# Fitting a nanobody to an SseB domain

How does a binder cover greasy side chains without smothering the polar groups beside them? That is the problem posed by this site on a Streptomyces SseB N-terminal domain-containing protein, where leucines, valines and prolines lie among glutamates, histidines and exposed backbone. All structures and outcomes here are computed predictions, plausible but never measured.

The target: MTTSSQTFLPAFTAPDPGRASEQAPVFEALMALAAEFAELPRPYIVVQTTGCWFTVQLMHPSHFEAWREALGLPADLVDLVAGGSSVWLASSDRFRGVRFELTGHGVPLTVEQASAPRVADESLVVAA

The starting nanobody: QLQLVESGGGLVQPGGSLRLSCEASGFTVSDYVMGWYRQAPGKQRELVAFIISDRLAFYADSVKGRFTISRDNAKNTVYLQMNSLRPEDTAIYYCATLEDNPDNYYEINVYWGKGTPVTVSS

Numbering runs sequentially along each chain, with no antibody scheme. Initially, the nanobody's CDR2 loop covers target Phe64, Glu65, Val78, Leu80 and Leu89, while CDR3 sits around target His60. The framework hydrogen-bonds to the target backbone from Pro108 to Val111. Each mutant is built on the current lead, the best design so far.

## Mutant 1

Changing isoleucine 108 to phenylalanine in CDR3 likely leaves binding on par with the starting design. The ring keeps isoleucine's contacts with target His60 and Gly106 and adds Pro108, but binder Tyr106 loses its packing against target Arg118. Gain and loss may cancel, and isoleucine stays.

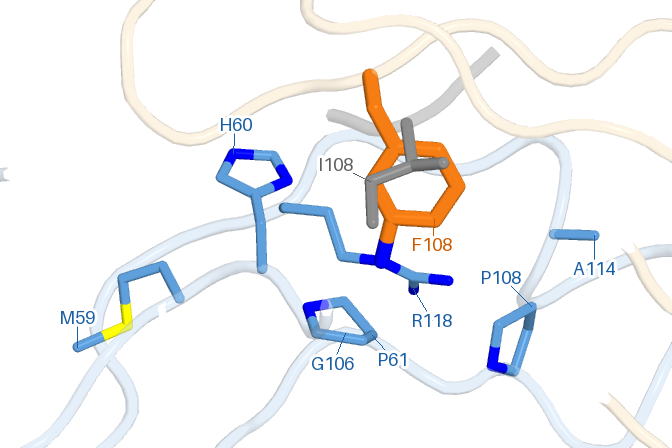
Isoleucine 108 (gray, old) to phenylalanine (orange, new), with target His60, Gly106 and Pro108 (blue). Only one of the repeated predictions is pictured each time, with dashes for its possible hydrogen bonds; the text counts only contacts that most of the models share.

## Mutant 2

Phenylalanine 50 to tyrosine, phenylalanine 58 to tyrosine and valine 110 to phenylalanine together are predicted to weaken binding greatly. In the current lead, the two CDR2 rings meet target Val78, Leu80, Leu89 and Val107, while CDR3's Val110 touches target Ala114. Burying hydroxyls could be costly, but the mutant cannot be placed reliably enough to tell.

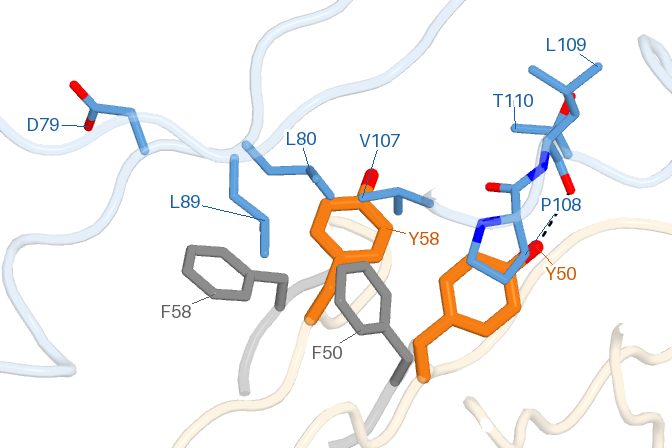
Phenylalanines 50 and 58 to tyrosine, near target Leu80, Leu89 and Val107.

## Mutant 3

The expected effect of serine 53 to histidine is to reduce binding. This CDR2 serine hydrogen-bonds to target Glu65. A bulky ring may be unable to reproduce that bond, though the mutant's bound position is uncertain.

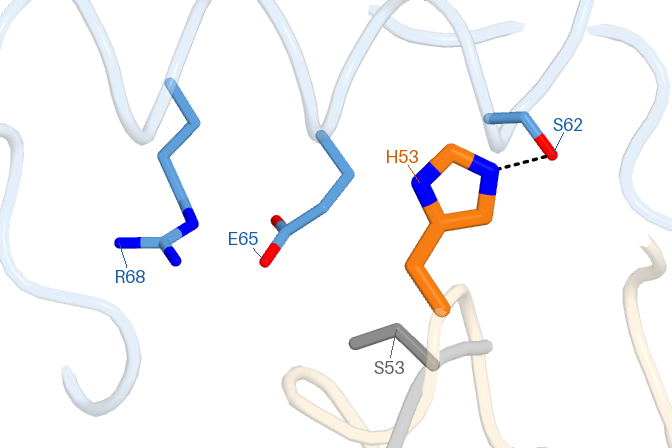
Serine 53 to histidine, near target Ser62, Glu65 and Arg68.

## Mutant 4

When phenylalanine 50 to leucine, aspartate 100 to tyrosine and tyrosine 106 to valine are introduced, the predicted complex is weaker. The edits remove rings that touch target Val107 and Met59, plus a CDR3 carboxylate that hydrogen-bonds to target His60 and His63. No dependable structure emerges, and no single edit can be blamed.

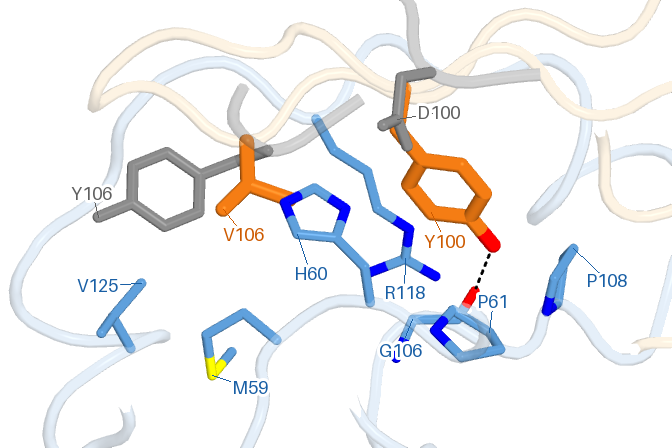
Aspartate 100 to tyrosine and tyrosine 106 to valine, near target Met59, His60 and Arg118.

## Mutant 5

Arginine 55 to leucine in CDR2 likely makes a better binder. Arginine only grazes target Ala75, whereas leucine settles against it, plausibly a better match for a methyl group. Although CDR3 loses packing against target Pro117 and Arg118, this becomes the current lead.

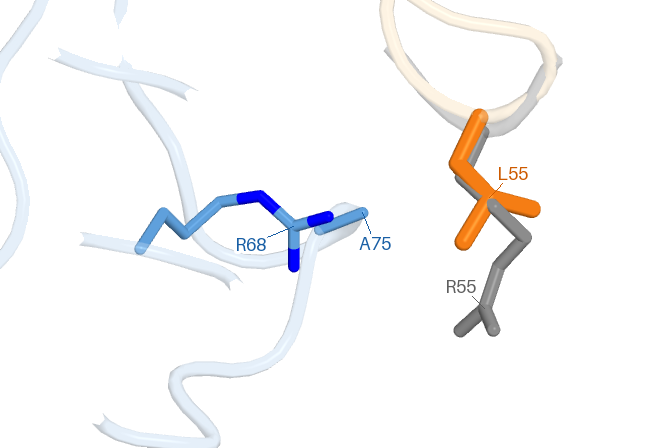
Arginine 55 to leucine, beside target Arg68 and Ala75.

## Mutant 6

Phenylalanine 50 to proline, leucine 55 to histidine and valine 110 to proline sharply weaken modelled binding. The replaced residues touch target Leu80, Val107, Ala75 and Ala114. Prolines may also distort the nanobody's backbone, but the model offers no trustworthy complex to inspect.

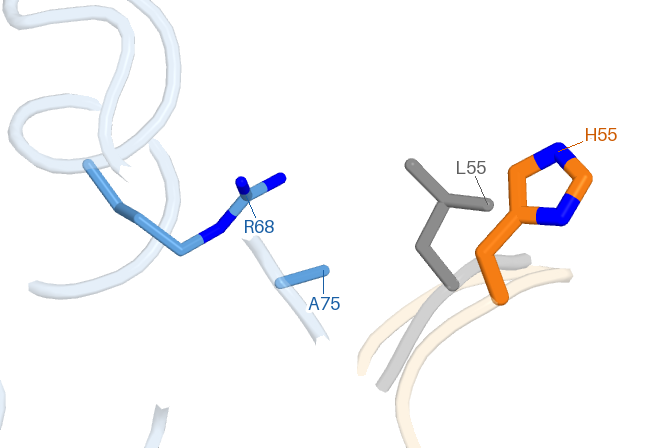
Leucine 55 to histidine, overlaid on the current lead's pose, with target Arg68 and Ala75.

## Mutant 7

The computed effect of isoleucine 52 to valine, tyrosine 106 to threonine and valine 110 to isoleucine is a large improvement in binding. In CDR2, Val52 keeps target Pro61 and Glu65 but releases Leu89. In CDR3, Thr106 only brushes target Met59, and position 110 trades target Ala114 for Pro108.

Elsewhere, binder Tyr37, Leu47 and Phe50 gain packing against target Pro108, Val107 and Val87, respectively. This suggests a snugger nonpolar fit, though the credit cannot be divided. All three edits carry forward.

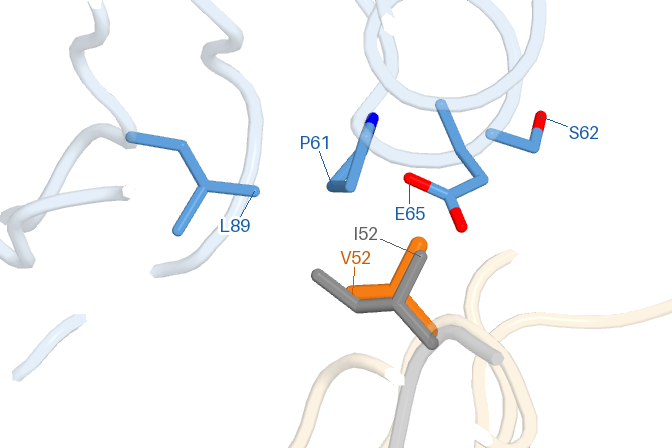
Isoleucine 52 to valine, among target Pro61, Glu65 and Leu89.

## Mutant 8

With leucine 56 to proline, phenylalanine 58 to leucine and leucine 98 to threonine, the complex is expected to be much weaker. The original CDR2 pair covers the target patch around Phe64, Val78 and Leu89, and CDR3's Leu98 touches target Pro61 and Val107. Lost nonpolar coverage is a possible cause, but the mutant's placement is unresolved.

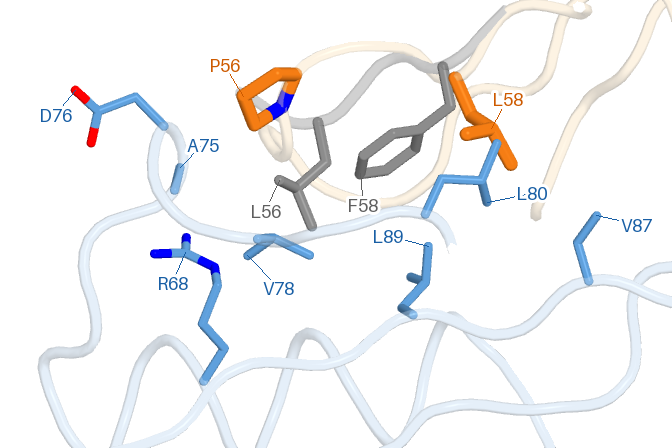
Leucine 56 to proline and phenylalanine 58 to leucine, overlaid on the current lead's pose, with target Ala75, Val78 and Leu80.

## Mutant 9

Valine 33 to tyrosine, phenylalanine 50 to glycine and tyrosine 105 to aspartate likely make a far poorer binder. In CDR1, Tyr33 exchanges target His60 and Ser62 for Pro108. Glycine abandons target Leu80, Val87, Leu89 and Val107, and CDR3's Asp105 loses target His63. The nanobody shifts, perhaps partly because the missing phenylalanine leaves a gap.

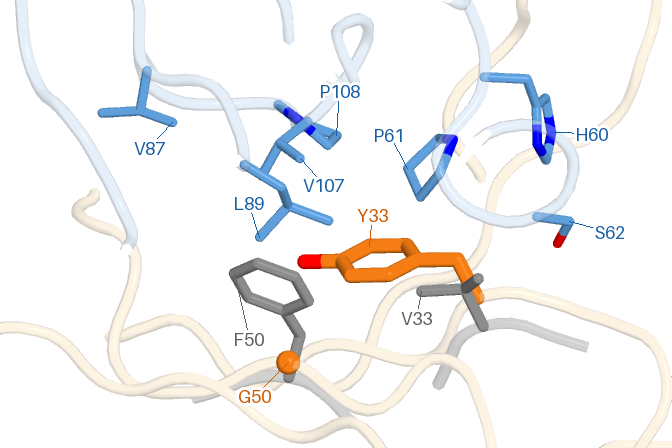
Valine 33 to tyrosine and phenylalanine 50 to glycine, near target Pro61, Val87 and Val107.

## Mutant 10

Serine 53 to lysine is predicted to weaken binding. A positive charge looks attractive beside target Glu65, yet lysine merely rests against it, without serine's hydrogen bond. The nanobody moves and loses contacts with target Ala75, Val78 and Val87, suggesting that fit matters more than charge here.

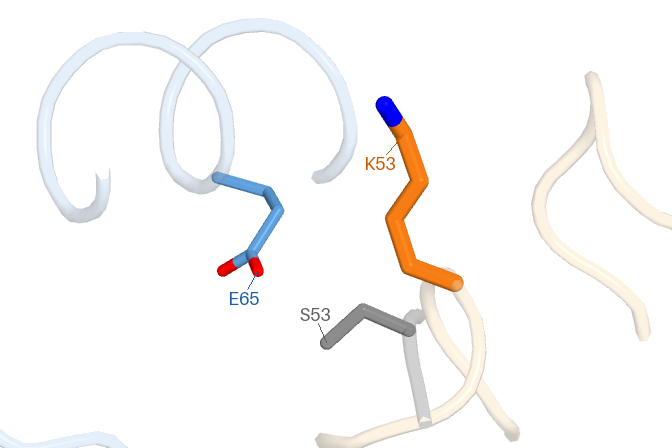
Serine 53 to lysine, beside target Glu65.

## Mutant 11

The modelled effect of valine 52 to isoleucine, leucine 55 to arginine and tyrosine 105 to aspartate is a steep drop in binding. Binder Ile52 regains target Leu89, but the arginine scarcely reaches target Ala75 and the aspartate lets go of target His63. The nanobody also shifts, parting its Phe50 from target Val87. Any of the edits could contribute.

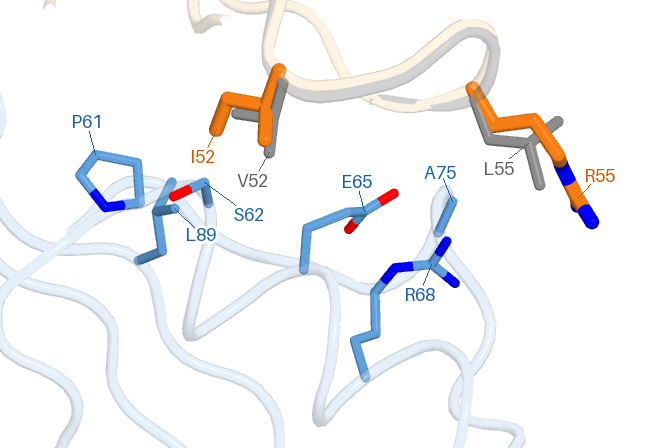
Valine 52 to isoleucine and leucine 55 to arginine, near target Pro61, Ala75 and Leu89.

## Mutant 12

When phenylalanine 58 to leucine, leucine 98 to tryptophan and threonine 106 to tyrosine are introduced, the computed complex is weaker. Binder Leu58 keeps the ring's partners, and the tyrosine recovers target Met59. Tryptophan, however, leaves target Pro61 and Val107 for Pro108. Its bulk may drive the accompanying shift, which pulls binder Val33 off target Pro61 and Ser62.

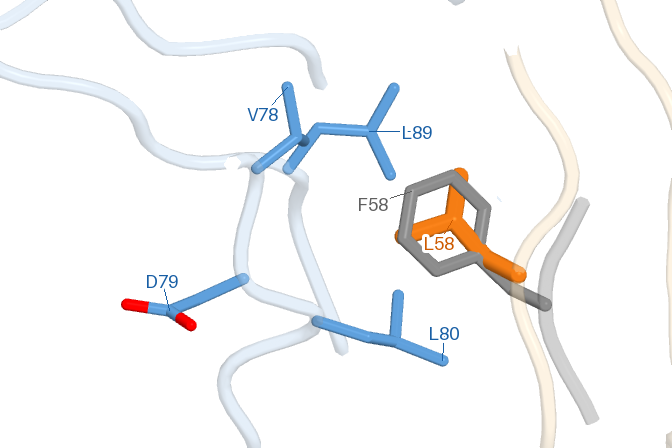
Phenylalanine 58 to leucine, with target Val78, Leu80 and Leu89.

## Mutant 13

Phenylalanine 58 to tyrosine, aspartate 100 to threonine and isoleucine 108 to valine likely give a much poorer binder. Tyrosine and threonine hydrogen-bond to the target backbone at Val78 and Met59, respectively. But binder positions 100 and 108 both lose target His60, along with their bonds to target His63 and Arg118, and CDR2 slides off target Ala75. The new bonds apparently cannot compensate.

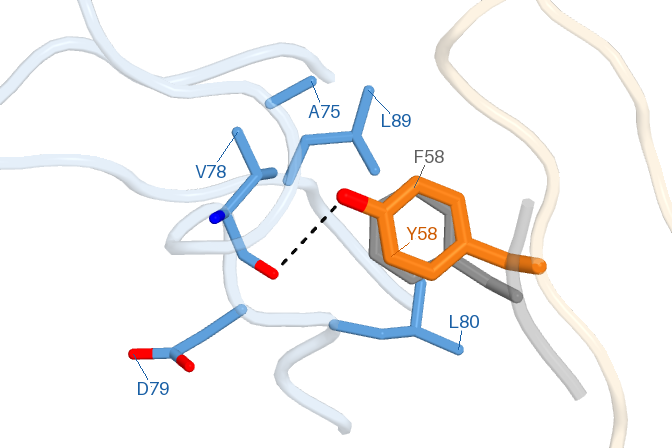
Phenylalanine 58 to tyrosine, with target Val78, Leu80 and Leu89.

## Mutant 14

Phenylalanine 50 to methionine greatly weakens predicted binding. The ring spans target Leu80, Val87, Leu89 and Val107, while methionine holds only Val107. The nanobody moves, and its Leu47 and Leu98 lose that same valine. A flexible nonpolar chain seems a poor substitute for a broad, rigid ring.

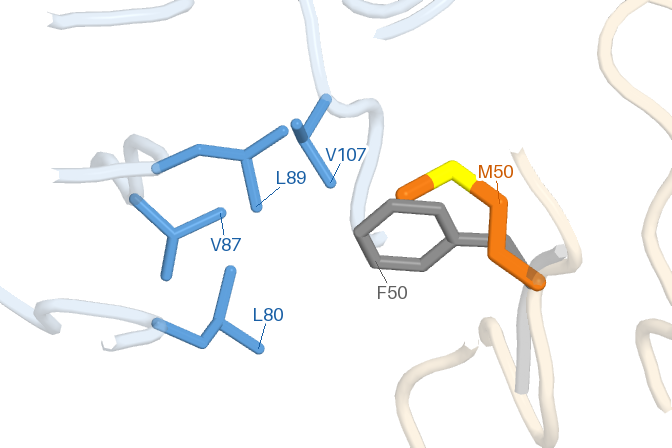
Phenylalanine 50 to methionine, among target Leu80, Val87, Leu89 and Val107.

## Mutant 15

The expected effect of leucine 55 to arginine, phenylalanine 58 to leucine and glutamate 99 to lysine is to improve binding. Arginine skims target Glu65, Arg68, Glu69 and Ala75, and leucine keeps target Leu80 and Leu89 but drops Val78. In CDR3, Glu99 grazes target His60, whereas Lys99 has no lasting partner. Target Val87 passes from binder Phe50 to Leu47, and binder Asp100 loses its bond to target His63.

These contacts do not explain the gain, though added positive charge might suit the target's glutamates. This becomes the current lead.

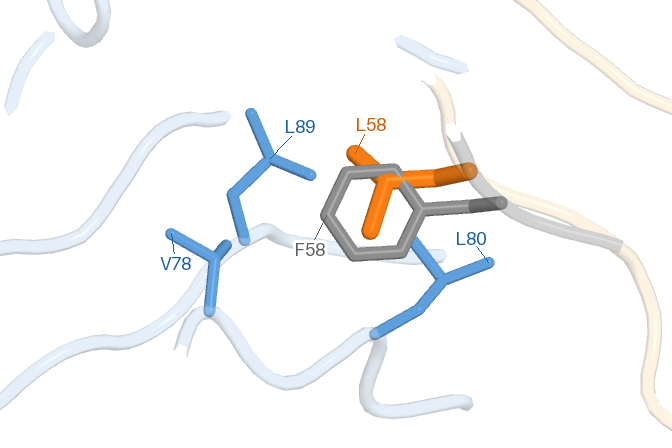
Phenylalanine 58 to leucine, beside target Val78, Leu80 and Leu89.

## Mutant 16

With serine 53 to arginine, leucine 98 to threonine and tyrosine 111 to tryptophan, the modelled complex is far weaker. The edits replace the serine bonded to target Glu65 and the leucine against target Pro61 and Val107, while CDR3's Tyr111 has no stable contact to lose. The first two are natural suspects, but the new binding geometry is unclear.

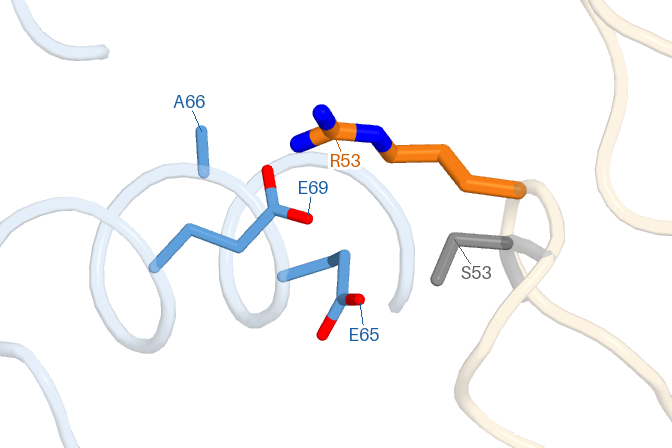
Serine 53 to arginine, overlaid on the current lead's pose, with target Glu65, Ala66 and Glu69.

## Mutant 17

Leucine 56 to lysine likely makes a far poorer binder. The leucine nestles among target Phe64, Glu65, Ala75 and Val78. Despite the glutamate, this mostly nonpolar spot probably penalizes a buried charge, although the model settles on no reliable arrangement.

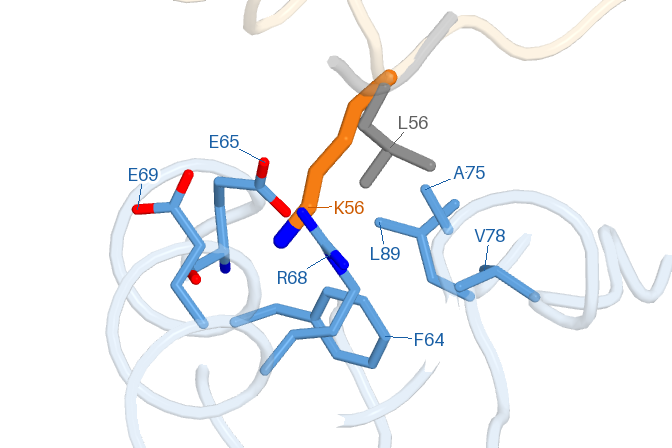
Leucine 56 to lysine, overlaid on the current lead's pose, with target Phe64, Glu65, Ala75 and Val78.

## What this target wants

The best design is mutant 15, predicted to bind far better than the start, with a well-defined modelled interface. It carries Val52, Leu58, Lys99, Thr106 and Ile110, with position 55 back to arginine.

Its sequence: QLQLVESGGGLVQPGGSLRLSCEASGFTVSDYVMGWYRQAPGKQRELVAFIVSDRLALYADSVKGRFTISRDNAKNTVYLQMNSLRPEDTAIYYCATLKDNPDNYTEINIYWGKGTPVTVSS

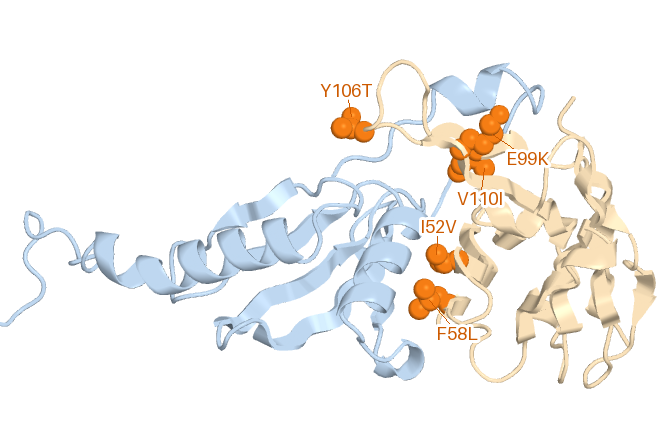
The final complex, with the target pale blue, the binder pale orange and side chains changed from the start as orange spheres.

The predictions favor a nonpolar core with a well-placed polar edge. Single edits make the clearest case for binder Phe50 against target Leu80, Leu89 and Val107, binder Leu56 beside target Phe64 and Val78, and the small binder Ser53 hydrogen-bonded to target Glu65.

Combined edits more tentatively favor modest aliphatic side chains at binder positions 52, 98 and 110, near target Pro61 and Pro108, and binder Asp100 beside target His60. Binder position 58 can take leucine or phenylalanine, and 108 isoleucine or phenylalanine. Framework Tyr37, Arg45 and Leu47 hold the target backbone, though no edit tests them.

The predictions argue against replacing the ring at binder position 50, enlarging 53 or charging 56. They also discourage trading established contacts for new hydrogen bonds, since every mutant seen to shift the nanobody is expected to bind less well.